# Reviewing a minibinder against a bacterial cupin

The target is a bacterial cupin: MDIKRSGSQPSRRAPAENFTGTVRVDPLFQAPEPARVTGSSVTFEPGARTNWHTHPLGQTLLITAGLGWVQRDGGPIEEVRPGDVVWIPPGEKHWHGASPTTAMTHIAIQEALNGETARWLERVSDEDYRR

The starting binder is: SLMKKLAKELIKLAKKYLKLGKKIGEEDDAKGYAIVVADVIAMADEEKAIKMAKELIEILKARIKHAEAALKSGNHAKNKKDNQ

Modelled complex:
Amino acid sequence: MDIKRSGSQPSRRAPAENFTGTVRVDPLFQAPEPARVTGSSVTFEPGARTNWHTHPLGQTLLITAGLGWVQRDGGPIEEVRPGDVVWIPPGEKHWHGASPTTAMTHIAIQEALNGETARWLERVSDEDYRR
Amino acid sequence: SLMKKLAKELIKLAKKYLKLGKKIGEEDDAKGYAIVVADVIAMADEEKAIKMAKELIEILKARIKHAEAALKSGNHAKNKKDNQ
Repeated sequence: MDIKRSGSQPSRRAPAENFTGTVRVDPLFQAPEPARVTGSSVTFEPGARTNWHTHPLGQTLLITAGLGWVQRDGGPIEEVRPGDVVWIPPGEKHWHGASPTTAMTHIAIQEALNGETARWLERVSDEDYRR
Repeated sequence: SLMKKLAKELIKLAKKYLKLGKKIGEEDDAKGYAIVVADVIAMADEEKAIKMAKELIEILKARIKHAEAALKSGNHAKNKKDNQ
């Protein structure tokens, strides 16, 4: 049994290439091979969000704080709150982030396919975000 | 070529899982895997595509085995209703 203590891993800022606004990543775990699962806690300031992207083996989001927005390609923006769980199927184009006025924190859990957890696509413009 | 052989296998497995996934309430997942298969087949870096294809074949075989077990047990419909 291995307990990873809160605060034992450094926080980092999410790369501006793949995110809009201020986003903090707090690593949680990376399971040793042959497992392929990784997890992080991710905090979005109001208005901050990911680019459009996909996960080759899917992604689970567990909302832990604040008010989040999620959108699949071709669908409406949907609101998510603490306690909500979002399953994003393999290959589904989507984005997620905070609402315009309230920060959001979620745990993200995904699996790697040949070491890759995500395929990053275009930025979510301010115009598309308002919709 | 090796990639052509792997692509044929991936397409076969993705189609099989799509059919089974519809029956067990996993259609979105199965459609998603079909998209991932298409992405791997279209990848310009053939060496990387081969590595991803080999791993994805094993993943799809496991998904199919899961779906076949769920159909035999009849659990899929009850479990989804009970979890809501």

Every structure and outcome here reflects how a prediction model sees the interface, and none comes from an experiment.

## The two contact helices

Step 1 makes three changes to the starting binder, the first reference: G32K, K48L and E55Y. G32, in helix 2, grazes the target's P90 and G91. In helix 3, K48 forms a salt bridge with target E116, while E55 forms one with R36, rests on L113 and hydrogen-bonds to the N114 backbone. Predicted affinity is far lower, and the model finds no reliable placement for the binder. Removing two salt bridges could explain this, as could crowding at position 32.

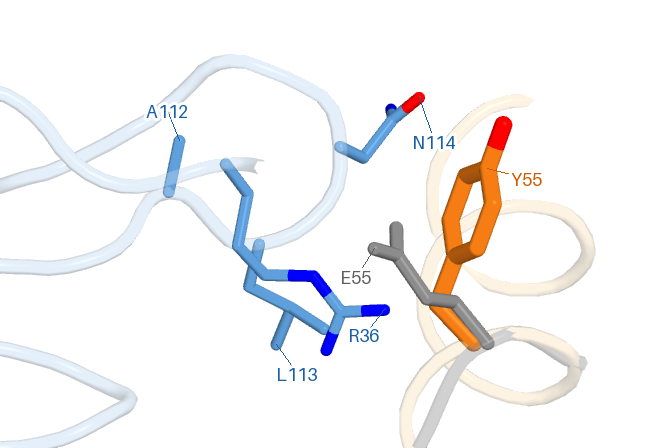
E55Y laid onto the reference pose near target R36, L113 and N114, with the old side chain gray, the new one orange and target residues blue. Throughout, dashed lines are the polar contacts of just the one model drawn; some don't hold up in repeat predictions, and the text doesn't count them.

Step 2 tries D28N, M52F and E55D. Binder D28 only brushes target P89, M52 lies against L113 and N114, and E55 holds R36, L113 and the N114 backbone. The modelled interaction gets stronger, and this becomes the reference. F52 extends its packing to E116, the shorter D55 keeps all of the glutamate's contacts, and binder L56 now meets L113. N28 remains peripheral. Fuller coverage around L113 is a plausible cause, though the changes share the credit.

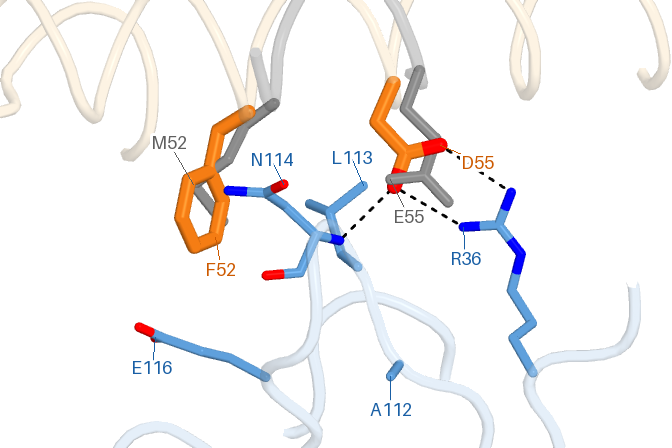
E55D and M52F with target R36, A112, L113, N114 and E116.

Step 3 combines Y33S, K48E and D55P. In the reference, Y33 covers the target's L57 and P90, K48 pairs with E116, and D55 engages R36, L113 and N114. The result is a large predicted loss. S33 hardly reaches P90, E48 puts a negative charge beside E116, and P55 keeps only the L113 contact. Each looks costly, and proline may also distort helix 3.

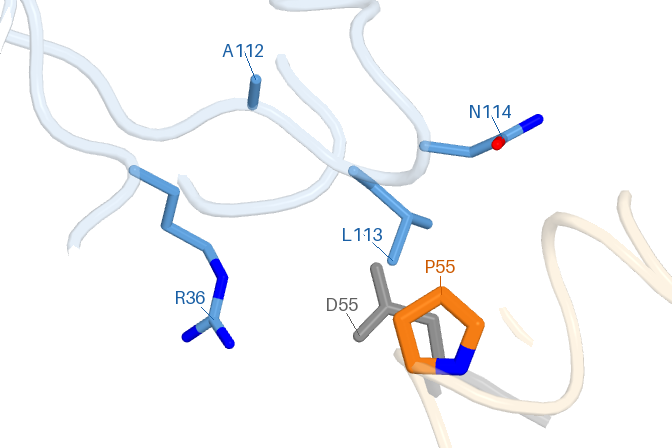
D55P with target R36, A112, L113 and N114.

Step 4 introduces I35H, V36N and L56R. Binder I35 skims target G91, V36 sits on P56 and P90, and L56 leans on L113. These changes are expected to hurt badly, and the predicted pose is uncertain. All three replace a hydrocarbon side chain with a polar one, which probably suits the target's prolines and leucine poorly.

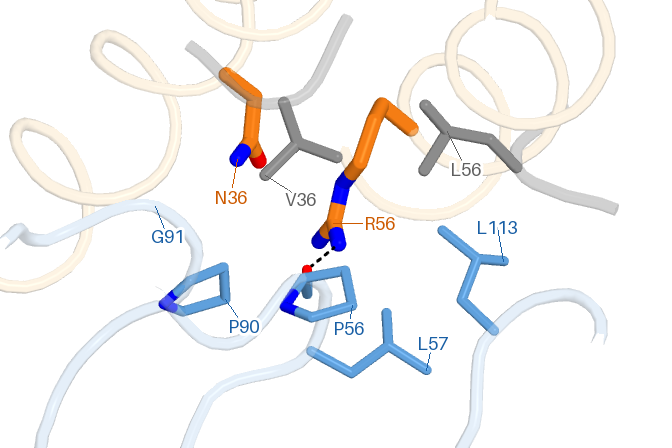
V36N and L56R with target P56, L57, P90, G91 and L113.

Step 5 brings D29E, D39K and F52H. D29 hydrogen-bonds to the target's W87, D39 forms a salt bridge with R119, and F52 spans L113, N114 and E116. The modelled interaction gets much weaker, with no dependable pose to inspect. A lysine facing R119 would turn attraction into repulsion, but the longer acid at 29 and the more polar ring at 52 may also contribute.

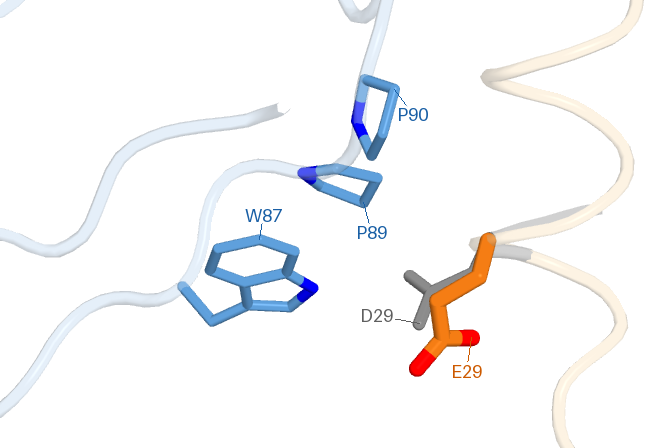
D29E superimposed on the reference pose beside target W87, P89 and P90.

## The L113 patch and its neighbors

Step 6 makes the single change F52E, replacing the ring that lies across target L113, N114 and E116. Predicted affinity falls sharply. E52 still touches L113 and forms a salt bridge with R119, but it sits near the like-charged E116. Elsewhere, binder D39 loses its own bridge to R119 and Y33 leaves L57. The new ion pair seems to displace an existing one while sacrificing the ring's packing.

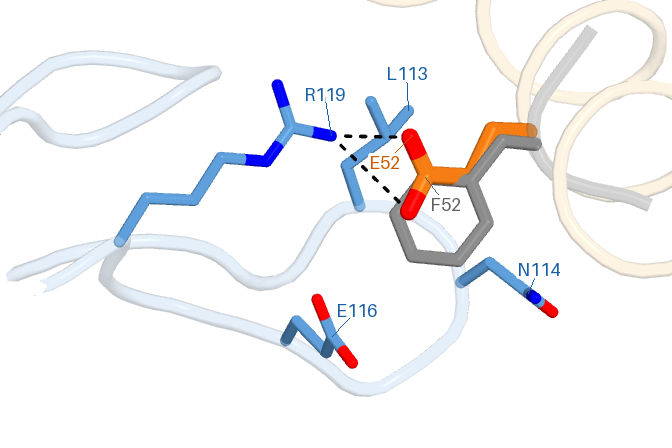
F52E with target L113, N114, E116 and R119.

Step 7 tests F52M alone, putting the starting methionine in place of the same ring on L113, N114 and E116. A large predicted loss follows. M52 reaches only L113, although binder I35, K48 and D55 add packing on target G91, E116 and N114, respectively. Since methionine is also nonpolar, the comparison suggests that the ring's breadth and rigidity matter. It also supports a real contribution from F52 in step 2.

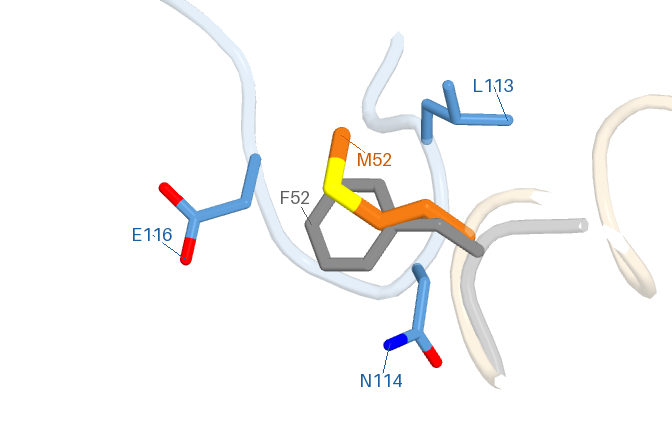
F52M with target L113, N114 and E116.

Step 8 joins D39K, F52I and I59V. D39 pairs with the target's R119, F52 covers the L113 patch, and I59 rests on R36 and L57. The modelled interaction is far weaker, and the binder has no convincing placement. The charge reversal at 39 and the loss of the ring are both suspects, but the three effects cannot be separated here.

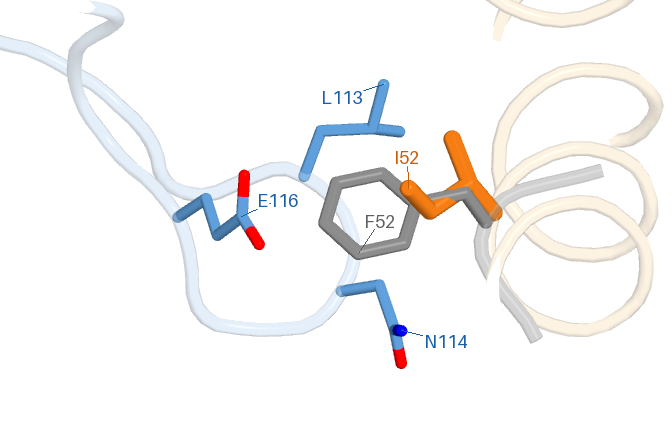
F52I with target L113, N114 and E116.

Step 9 takes I59V by itself, shortening the binder side chain that touches target R36 and L57. This gives a predicted gain and a new reference. V59 keeps L57 and no longer packs on R36. The contacts do not explain the gain, though a smaller residue might leave R36 more room to pair with binder D55. The result suggests that valine was not the problem in step 8.

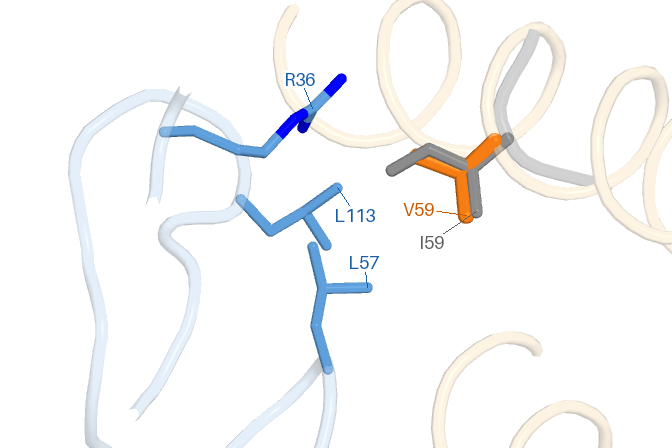
I59V with target R36, L57 and L113.

## The P90 loop and W87

Step 10 applies G32M, I35T and F52A. G32 lies at the edge of contact with target P90 and G91, I35 now packs against G91, and F52 spans L113, N114 and E116. Predicted affinity is much lower, and no trustworthy pose emerges. Alanine removes nearly all the packing surface at 52, which could be explanation enough. Methionine may also crowd the loop, and threonine offers it less nonpolar surface.

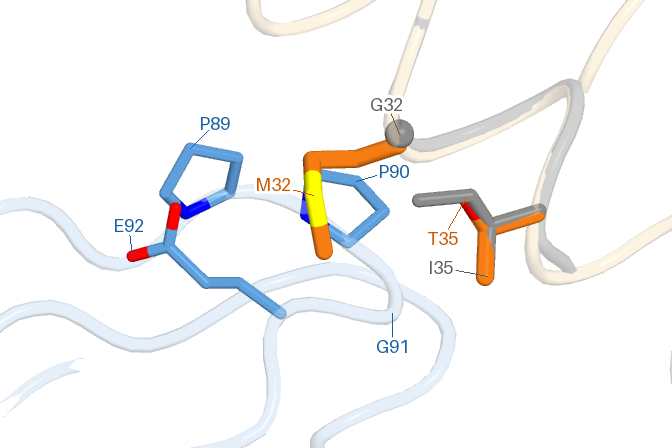
G32M and I35T laid onto the reference pose by target P89, P90, G91 and E92.

Step 11 consists of D29Y, I35S and K51S. D29 makes the hydrogen bond to target W87, I35 rests on G91, and K51 only grazes N114. The modelled interaction weakens greatly. Y29 packs against W87 without the hydrogen bond, S35 almost loses G91, and S51 stays marginal. Binder D55 adds packing on N114. The new aromatic contact apparently cannot make up for what the set removes.

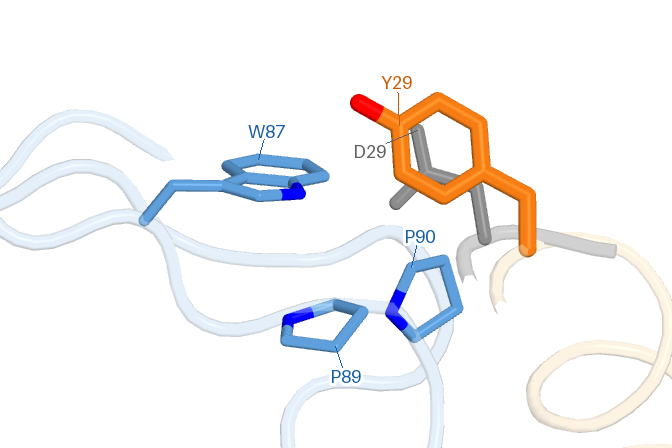
D29Y with target W87, P89 and P90.

Step 12 makes Y33F, A34F and K54Q. Y33 lies on the target's L57 and P90, while A34 and K54 have no consistent contact with it. Predicted affinity is higher, so all three pass into the reference. F33 keeps both contacts, and binder D29 adds packing on P90. F34 and Q54 still have no lasting target contact. Dropping the hydroxyl may suit this nonpolar surface, although the other changes could act through the binder's own fold.

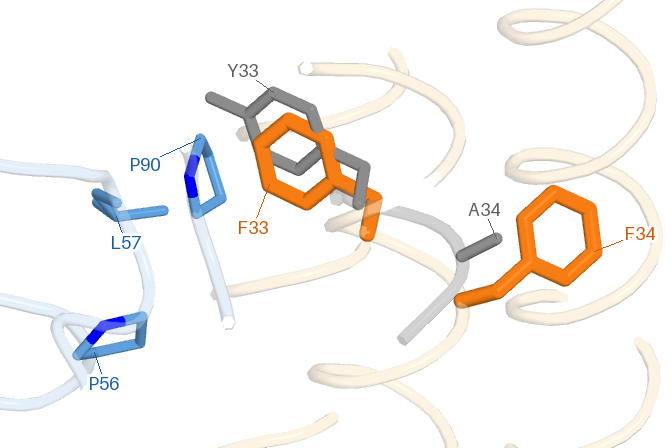
Y33F and A34F with target P56, L57 and P90.

## The leucines and R36

Step 13 tries F33M, K51A and L56A. Binder F33 covers target L57 and P90, K51 brushes N114, and L56 sits against L113. The set is expected to hurt. M33 and A56 keep the same partners and A51 remains marginal, while binder D29 loses P90 and D55 gains packing on N114. A flexible chain and a methyl group probably fill these sites less well than the ring and the leucine.

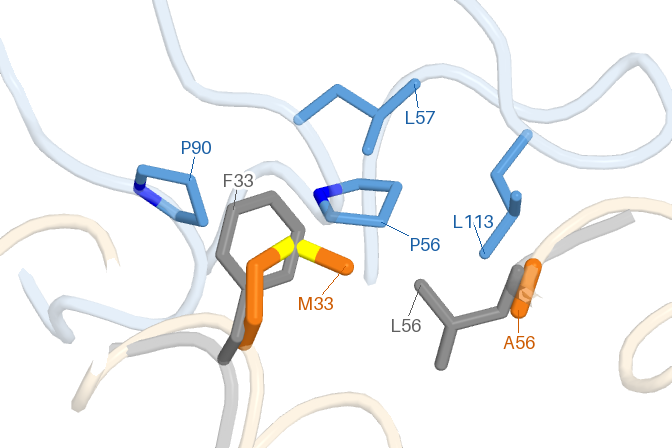
F33M and L56A with target P56, L57, P90 and L113.

Step 14 combines N28L, I35Q and L56I. N28 is just within reach of target P89, I35 packs on G91, and L56 on L113. The predicted loss is large, and the model cannot settle on a pose. No contacts are available to explain it. Glutamine may fit poorly against G91, and isoleucine's branch near the backbone may disturb helix 3.

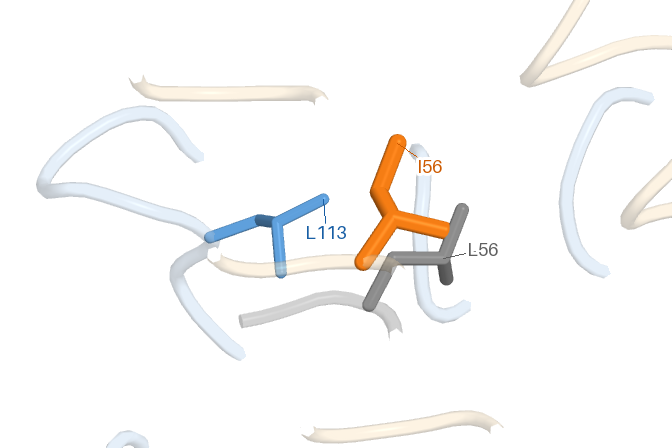
L56I beside target L113.

Step 15 makes F52E, D55E and V59I. F52 spans the target's L113, N114 and E116, D55 holds R36, L113 and the N114 backbone, and V59 touches L57. The modelled interaction gets much weaker. E55 preserves the aspartate's contacts and I59 regains R36, but binder L56 loses L113. E52 touches L113 and N114, and again bridges to R119 while sitting near E116. F52E and V59I both run against earlier single-change results, so this says little about glutamate at 55.

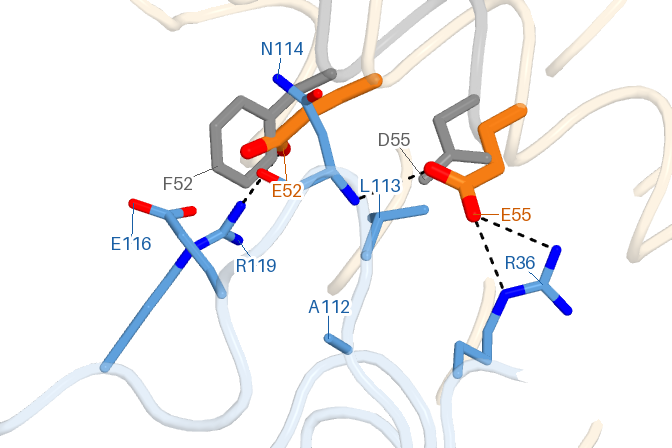
D55E and F52E with target R36, A112, L113, N114, E116 and R119.

Step 16 isolates D55N. The aspartate forms a salt bridge with target R36, packs on L113 and hydrogen-bonds to the N114 backbone. Predicted affinity is lower, and the reference stands. N55 loses all three interactions and simply rests against N114. Because asparagine is nearly the same size, the negative charge is probably what holds this side chain in place.

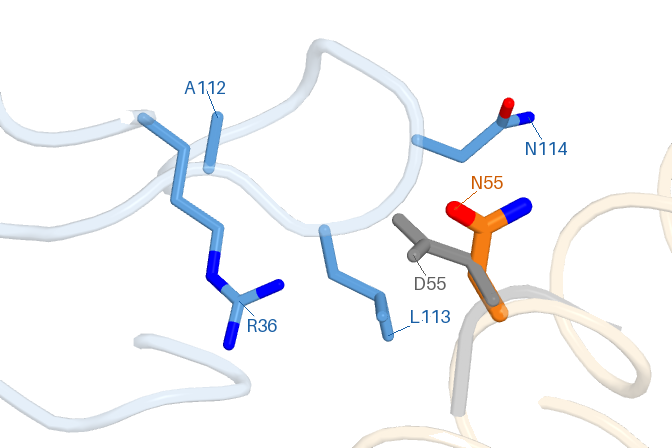
D55N with target R36, A112, L113 and N114.

## What the cupin asks of a binder

The best design is the one from step 12: SLMKKLAKELIKLAKKYLKLGKKIGEENDAKGFFIVVADVIAMADEEKAIKFAQDLIEVLKARIKHAEAALKSGNHAKNKKDNQ

It carries D28N, Y33F, A34F, M52F, K54Q, E55D and I59V. Its predicted affinity is far higher than the starting binder's, and the model is confident in its interface.

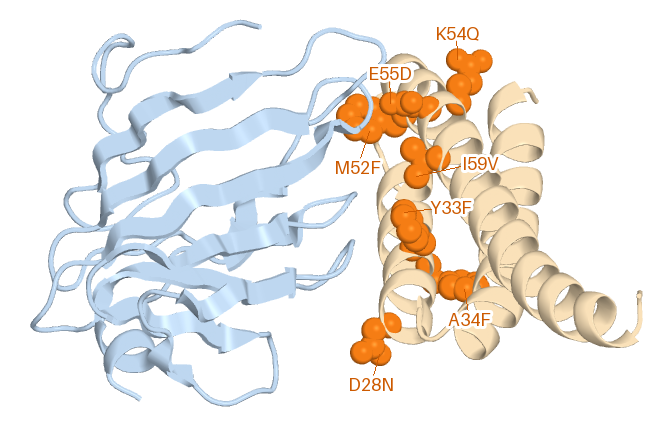
The final complex, with the target pale blue, the binder pale orange and side chains that differ from the start as orange spheres.

On helix 3, the predictions favor phenylalanine at binder position 52, spread over target L113, N114 and E116. They also favor an acid at 55 to engage R36 and the N114 backbone, and valine over isoleucine at 59 against L57. These positions have the firmest evidence, since each was tested alone. Binder L56 adds packing on L113, and K48 supplies a positive partner for E116.

On helix 2, the favored design lays nonpolar F33, I35 and V36 over the target's P56, L57, P90 and G91. An aspartate at 29 hydrogen-bonds to W87, and another at 39 pairs with R119. These preferences are less certain, because they come from combined changes.

The predictions argue against giving up the ring at 52, removing the charge at 55, or placing like charges beside target E116 or R119. More tentatively, they disfavor polar replacements in the nonpolar patches and bulky residues in place of binder G32. A new contact is no guarantee of a predicted gain, especially when it comes at the cost of an existing one.